Tuning a nanobody against a bacterial carrier protein

The target is a small carrier domain-containing protein from Pseudomonadota. The site is a mostly helical surface, with some neighboring loops, where hydrophobic side chains lie among polar and charged ones.

Target sequence: MTENKAIWQQTVALIEPFNKKAVPLTEETSFATGLEWDSLTVMDFVAAVEDEFDISISMNLQAEIETVGQLVAVIEKLVNEK

Starting nanobody: EVQLVESGGGLVQPGGSLTLSCAASGFTFSIAYMAWYRQAPGKKRELVAGILLKSLTDYADSVKGRFTISRDNAKNSVYLQMNSLRAEDTAVYYCAADVSVGYLSGDDADYWGQGTLVTVSS

A model of the two together, with the target as the first chain:
Amino acid sequence: MTENKAIWQQTVALIEPFNKKAVPLTEETSFATGLEWDSLTVMDFVAAVEDEFDISISMNLQAEIETVGQLVAVIEKLVNEK
Amino acid sequence: EVQLVESGGGLVQPGGSLTLSCAASGFTFSIAYMAWYRQAPGKKRELVAGILLKSLTDYADSVKGRFTISRDNAKNSVYLQMNSLRAEDTAVYYCAADVSVGYLSGDDADYWGQGTLVTVSS
Repeated sequence: MTENKAIWQQTVALIEPFNKKAVPLTEETSFATGLEWDSLTVMDFVAAVEDEFDISISMNLQAEIETVGQLVAVIEKLVNEK
Repeated sequence: EVQLVESGGGLVQPGGSLTLSCAASGFTFSIAYMAWYRQAPGKKRELVAGILLKSLTDYADSVKGRFTISRDNAKNSVYLQMNSLRAEDTAVYYCAADVSVGYLSGDDADYWGQGTLVTVSS
């Protein structure tokens, strides 16, 4: 299968432990408003993403990411640059 | 229908500046990798600059420090500020978009504009 489908599936799997409200996940799902995550949840989640994909997401870049689709696009770009 | 419409090309003297604009419609702009490519006569099309979100940028070595890519998601627009222009910058410049979630590369753009000509000449 393509790399992008695997990254989407891996990212969704990392969201699941934090998706308390069982919000359906699409590329347009917002972390803040859709999933309603607080800052501690975001910090824990970002650490899990960095570990899973062996990447670093700068604080400035984290602040730009609003949706699941944007995160997946960033992961793909950073993974391909390693 | 996806549309990418470039503007801002023209004739400019060496050392001059131009700003190219690209207005986008028909896709989710905020998740797209947006890019400018250029093609001079007899040469392969090459990536000039690309941007994901606001800060994740790519530049060809030949334009680093002279060109700046930016985007405005509210206006569905991407821009290329070109400073210190040289004769070798003469080309048709194309706006491009890659909208595939999880599959973004500077070489595999999904959609293309019509191009705008930039001529750098005395």

The structures and binding effects here, however plausible, are predictions rather than measurements. Residues are numbered sequentially along each chain, not by an antibody scheme. Each mutant is built on and compared with the best design so far, called the parent.

We begin in CDR2, the binder's second recognition loop, with leucine 52 to isoleucine. Leu52 rests against the target's Ala73, Val74 and Lys77. Predicted binding is far down versus the parent. No reliable bound structure emerges, so we can only infer that isoleucine, though equally hydrophobic, has an awkward shape for this spot.

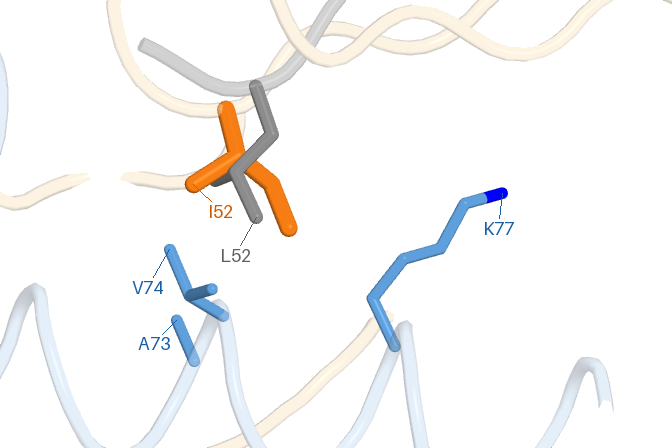
Leucine 52 to isoleucine beside target Ala73, Val74 and Lys77, with the old side chain gray, the new one orange and target residues blue. These views use one predicted model apiece and draw its polar contacts as dashes; the discussion ignores those that don't recur across predictions.

Next, leucine 53 and aspartate 58 in CDR2 both change to tyrosine. Leu53 touches target Glu64, Ile65, Gln70 and Val74, while Asp58 forms a salt bridge with target Lys77. What the pair does is sharply reduce predicted binding. The binder's placement becomes uncertain, and either crowding at 53 or the missing charge at 58 could be responsible.

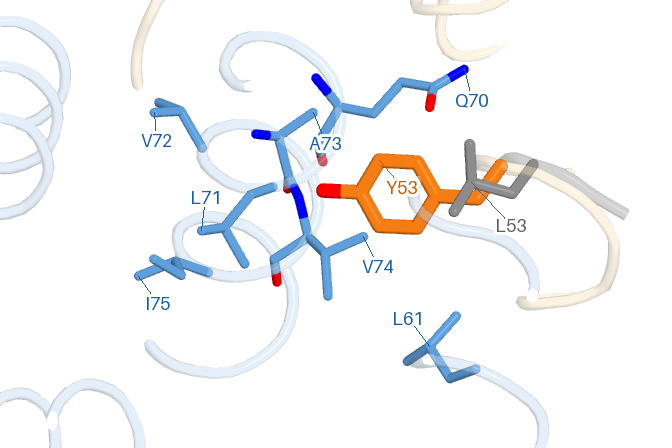
Leucine 53 to tyrosine, laid onto the parent's pose, with target Leu61 and Gln70 through Ile75.

Leucine 56 to glutamate replaces a CDR2 residue lying against target Leu61, Val74 and Lys77. Given this change, the nanobody is expected to bind worse. Glu56 gains a salt bridge with Lys77, but loses Val74 and sits near the target's negative Glu81. Lost hydrophobic contact and repulsion probably outweigh the new attraction.

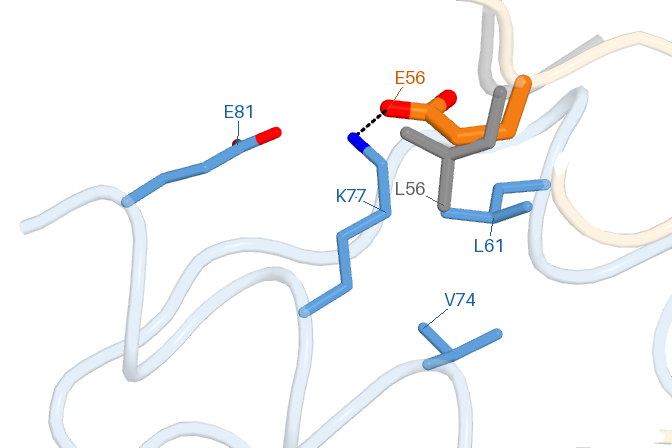
Leucine 56 to glutamate among target Leu61, Val74, Lys77 and Glu81.

In CDR3, tyrosine 103 to leucine removes a ring that only grazes target Asn4. The computed verdict is a roughly equivalent binder. Leu103 settles more firmly against Asn4, but a polar amide presumably offers leucine little reward.

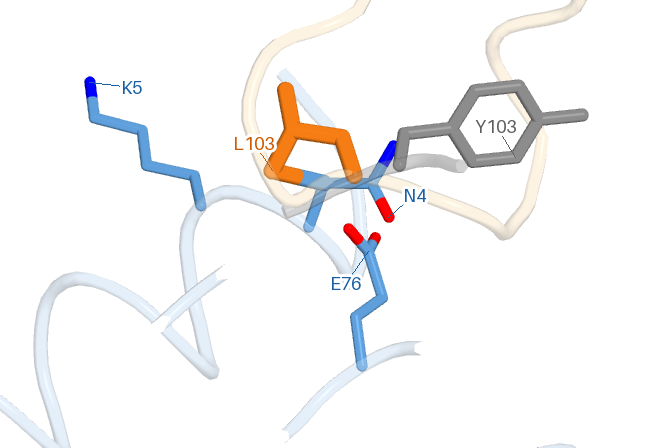
Tyrosine 103 to leucine near target Asn4, Lys5 and Glu76.

Serine 55 to glutamate alters a CDR2 residue that hydrogen bonds to target Glu64 through both backbone and side chain. Modelled binding is down versus the parent. Glu55 keeps the backbone bond and reaches the target's Ser58, Asn60 and Leu61, but puts a negative charge beside Glu64. Trading a hydrogen bond for repulsion seems to cost more than the extra contacts return.

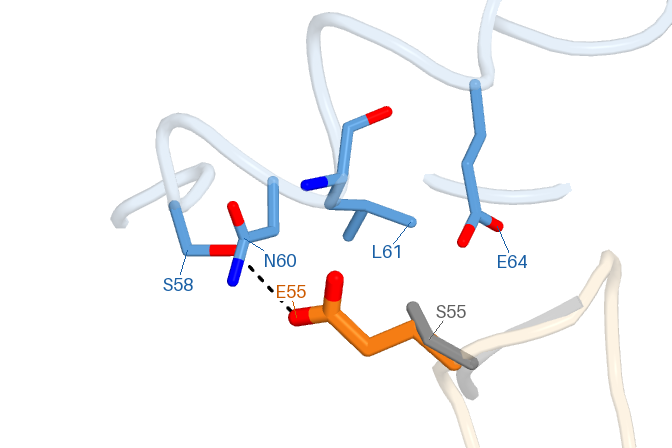
Serine 55 to glutamate with target Ser58, Asn60, Leu61 and Glu64.

Next door, lysine 54 changes to proline. Lys54 uses its backbone to hydrogen bond with target Glu64. What this does, basically, is boost predicted binding, and the mutant becomes the parent. Pro54 leans against Glu64 in place of that bond. The binder's Leu53 shifts from target Gln70 and Val74 toward Leu61, and its Leu52 leaves target Lys77. Proline restricts the backbone, so it may hold the loop in a favorable shape.

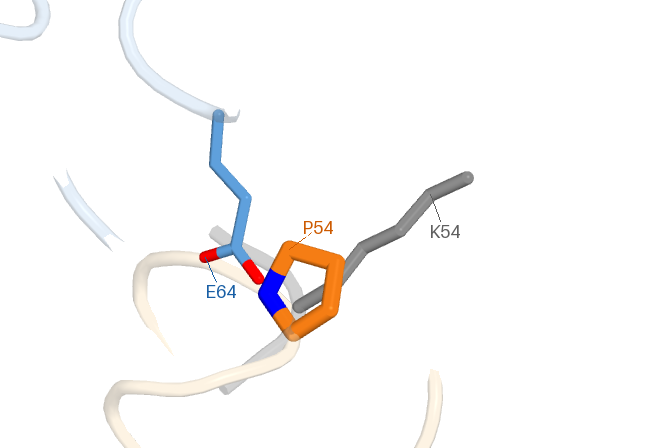
Lysine 54 to proline beside target Glu64.

The next mutant pairs serine 30 to glycine in CDR1 with aspartate 58 to alanine. Ser30's backbone hydrogen bonds to target Gln70, and Asp58 pairs with target Lys77. With these changes, the nanobody is predicted to bind far worse. It finds no convincing position on the target. Alanine cannot make the salt bridge and glycine may loosen CDR1, but their effects cannot be separated.

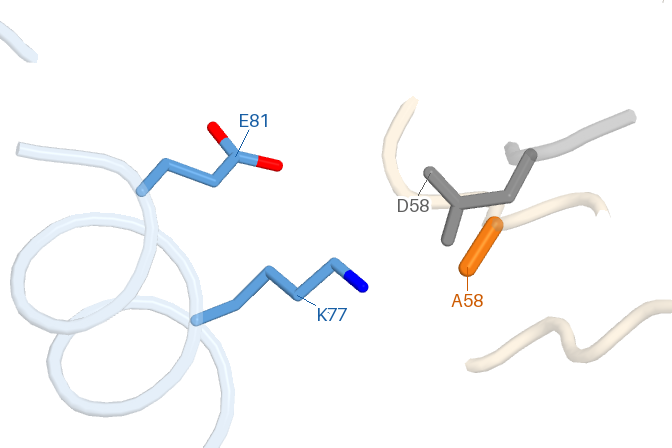
Aspartate 58 to alanine near target Lys77 and Glu81.

In CDR3, valine 101 to isoleucine comes with aspartate 108 to asparagine. Val101 contacts target Val72 and Ala73, while Asp108 hydrogen bonds to target Asn4 and lies near the like-charged Glu76. The predicted verdict is a comparable binder. Ile101 only skims the surface, Asn108 makes no lasting contact, and the binder's Leu104 meets target Glu27. Relief from repulsion may offset the lost contacts.

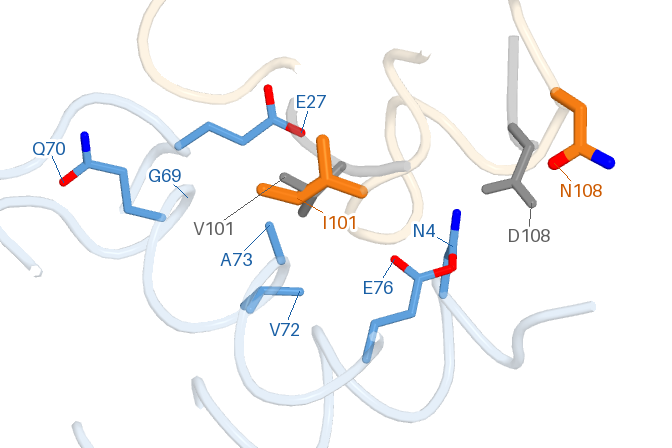
Valine 101 to isoleucine and aspartate 108 to asparagine, with target Asn4, Glu27, Val72, Ala73 and Glu76.

Leucine 104 to valine shortens a CDR3 side chain that has no stable hold on the target in the parent. Computed binding is essentially flat. Val104 is likewise unengaged, which probably explains the indifference.

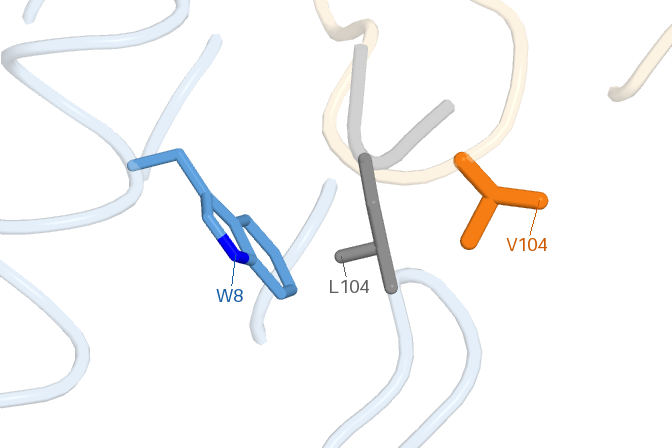
Leucine 104 to valine with target Trp8.

Also in CDR3, glycine 102 changes to serine and glycine 106 to alanine. Gly102 brushes target Glu27, and Gly106 has no regular partner. In the prediction, this leaves binding about as it was. Ser102 hydrogen bonds to Glu27, while Ala106 stays free. A surface hydrogen bond may gain little because it replaces bonds to water.

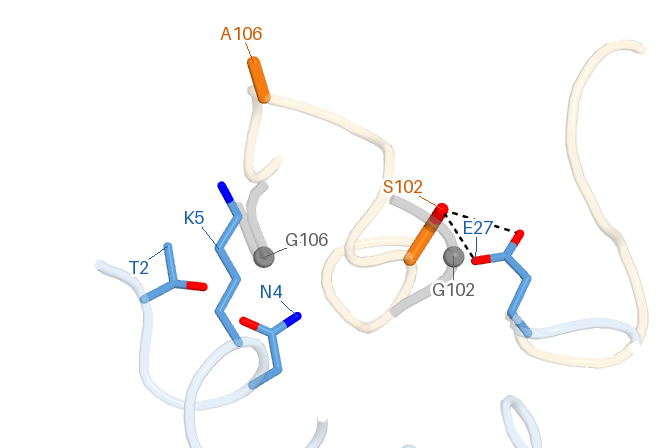
Glycine 102 to serine and glycine 106 to alanine, with target Thr2, Asn4, Lys5 and Glu27.

Tyrosine 33 to glutamine in CDR1 is combined with serine 105 to tyrosine in CDR3. Tyr33 lies against target Lys77, whereas Ser105 has no consistent contact. So altered, the nanobody is expected to bind worse. Neither new residue engages steadily, although the backbone of binder Val101 gains a hydrogen bond to target Asn4. Losing the ring against lysine is a plausible cause, though it is not tested alone.

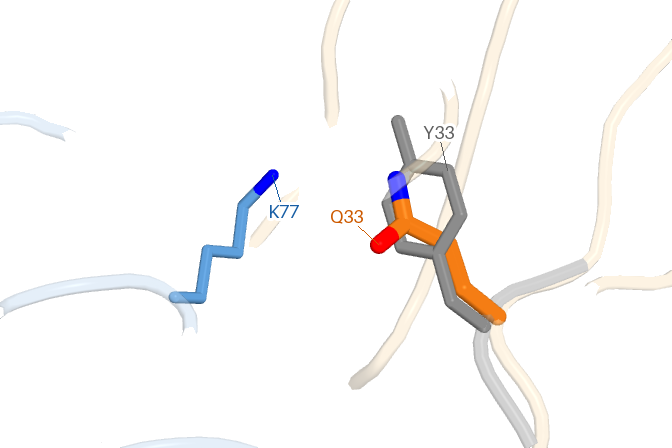
Tyrosine 33 to glutamine near target Lys77.

Now aspartate 58 changes to lysine, and the unengaged glycine 106 to asparagine. Asp58 bridges to target Lys77 but also sits near the target's negative Glu81. The computed verdict is a badly impaired binder. Neither replacement finds a stable partner, though binder Ser55 picks up target Asn60 and Leu61. The broken salt bridge is the likelier culprit, suggesting that pairing with Lys77 matters more than avoiding Glu81.

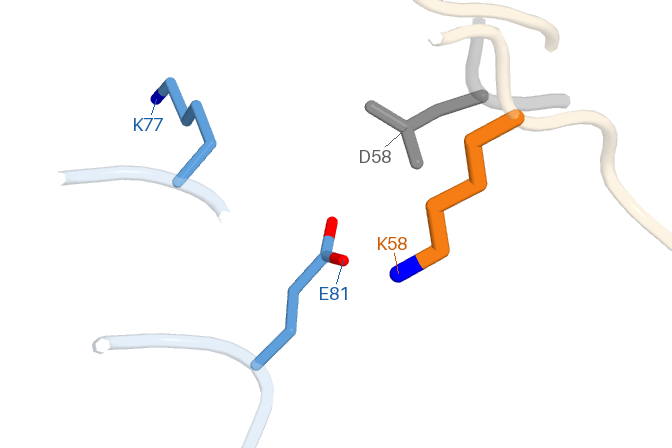
Aspartate 58 to lysine near target Lys77 and Glu81.

Isoleucine 31 to serine in CDR1 comes with serine 100 to methionine in CDR3. Ile31 touches target Glu27, Gly69 and Gln70, and Ser100 hydrogen bonds to target Asn4 and Glu76. Predicted binding is up, and both changes join Pro54 in the parent. Ser31 hydrogen bonds to Glu27 while keeping its other neighbors, Met100 lies against target Trp8 and Glu27, and binder Thr28 now reaches target Glu27 and Glu28. A hydroxyl suits a carboxylate and methionine suits an aromatic ring, so either change could be helping.

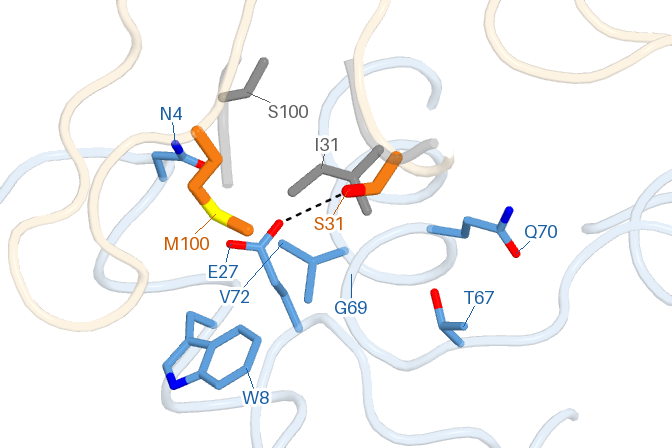
Isoleucine 31 to serine and serine 100 to methionine, with target Asn4, Trp8, Glu27, Gly69 and Gln70.

Next are proline 54 to asparagine and tyrosine 103 to isoleucine. Pro54 rests on target Glu64, and Tyr103 now contacts target Trp8 and Thr26. What these do is greatly reduce modelled binding. Asn54 restores the backbone hydrogen bond that lysine made, while Ile103 touches target Trp8 and Glu27. The loss of proline's rigidity would fit the earlier result at 54, but removing the aromatic ring may also contribute.

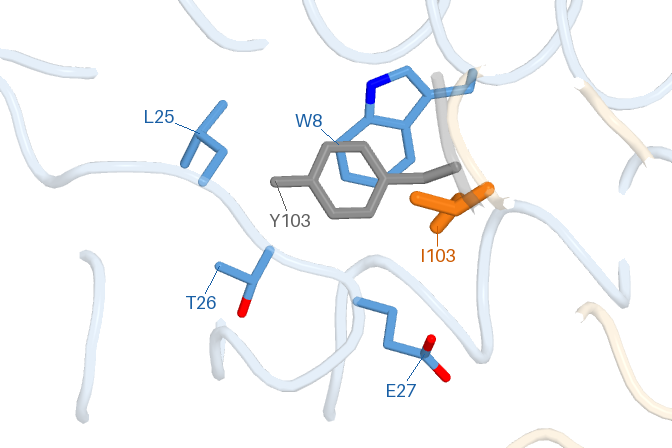
Tyrosine 103 to isoleucine with target Trp8, Leu25, Thr26 and Glu27.

Another mutant changes tyrosine 103 to serine and leucine 104 to phenylalanine. Tyr103 sits against target Trp8 and Thr26, and Leu104 just reaches target Lys5. Given both, the nanobody is predicted to bind much as before. The new residues make only glancing contacts, and the binder shifts so that Met100's backbone, instead of Asp108, bonds to target Asn4. That rearrangement may compensate for the missing tyrosine.

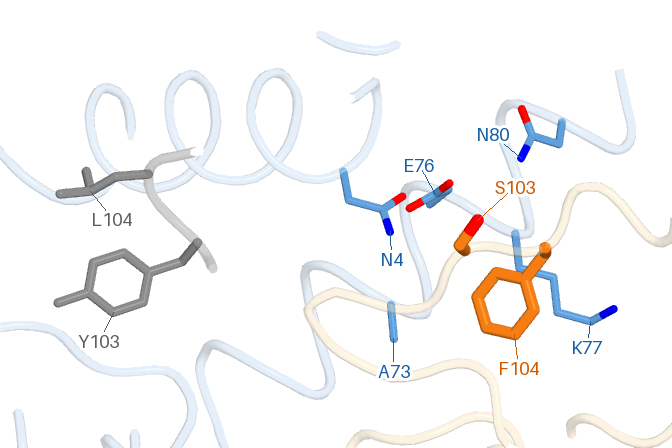
Tyrosine 103 to serine and leucine 104 to phenylalanine, with the parent laid onto the new pose, near target Asn4, Ala73, Glu76 and Lys77.

Back in CDR2, leucine 52 to valine trims the side chain covering target Ala73 and Val74. The modelled verdict is a near-equivalent binder, so leucine stays. Val52 keeps those contacts and adds target Lys77, while binder Leu53 gains target Ile65 and binder Ser55 gains target Asn60 and Leu61. Valine branches next to the backbone just as isoleucine does, so branching alone cannot explain the earlier loss. Its smaller size, or the changed parent, may make the difference.

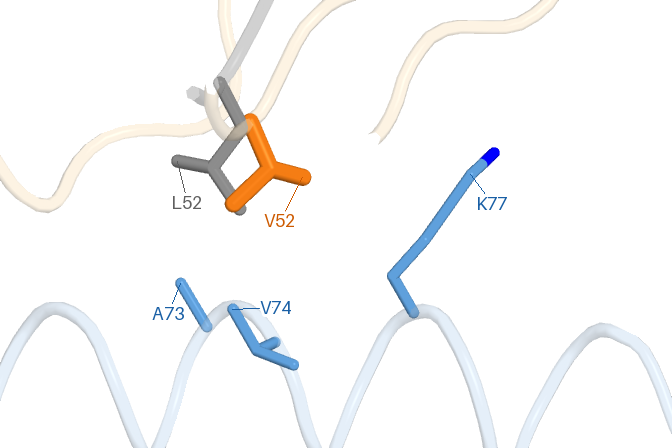
Leucine 52 to valine beside target Ala73, Val74 and Lys77.

In CDR3, aspartate 107 changes to glutamate and aspartate 108 to arginine. Asp107 has no settled contact, while Asp108 bonds to target Asn4 close to the target's negative Glu76. Computed binding is up versus the parent, and both changes are kept. Glu107 remains unengaged, but Arg108 lies against Glu76 and forms a salt bridge, and binder Leu53 gains target Ile65. Turning repulsion into attraction is the likely reason, although arginine is not tested alone.

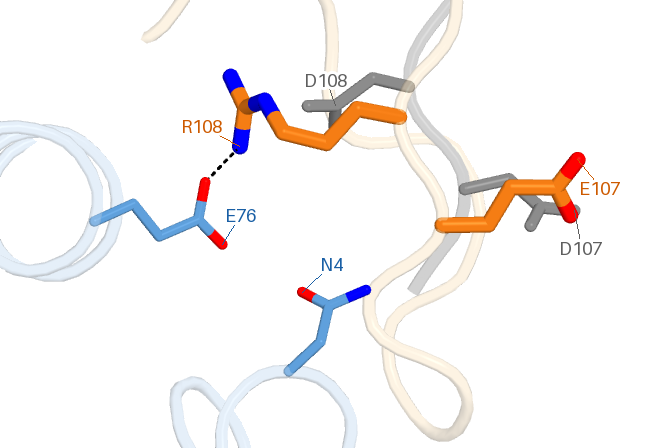
Aspartate 107 to glutamate and aspartate 108 to arginine, with target Asn4 and Glu76.

That mutant is the best design overall, carrying Ser31, Pro54, Met100, Glu107 and Arg108. It is predicted to bind far better than the starting nanobody, with a confidently modelled interface.

Final sequence: EVQLVESGGGLVQPGGSLTLSCAASGFTFSSAYMAWYRQAPGKKRELVAGILLPSLTDYADSVKGRFTISRDNAKNSVYLQMNSLRAEDTAVYYCAADVMVGYLSGERADYWGQGTLVTVSS

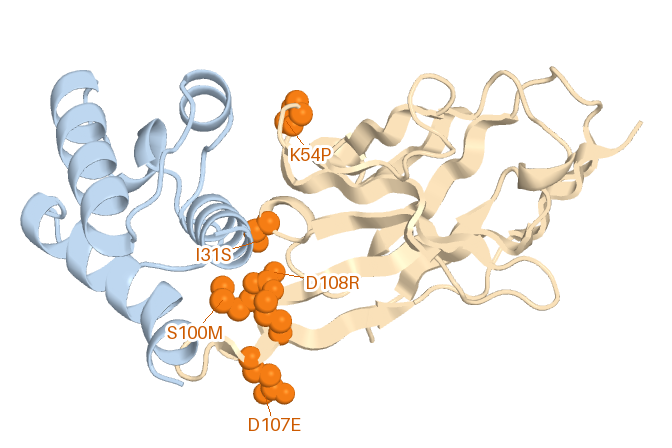
The final complex, with the target pale blue, the binder pale orange and side chains that differ from the start as orange spheres.

The predictions favor a binder with a snug, hydrophobic CDR2. That means leucine or valine at 52 over target Ala73 and Val74, and leucines at 53 and 56 around target Leu61. Proline at 54 and serine at 55 suit target Glu64. They also favor complementary charges, with aspartate at 58 for target Lys77 and arginine at 108 for target Glu76, plus a small hydrogen bond donor at 31 for target Glu27 and methionine at 100 against target Trp8. These last four preferences rest on paired changes, so they are less certain.

The changes to avoid are isoleucine at 52, glutamate at 55 or 56 and, judging from paired mutants, a bulky ring at 53 or the loss of the binder's Tyr33, Pro54 or Asp58. Binder positions 101 to 104 and 106 often tolerate substitution, but new contacts there bring no clear predicted gain.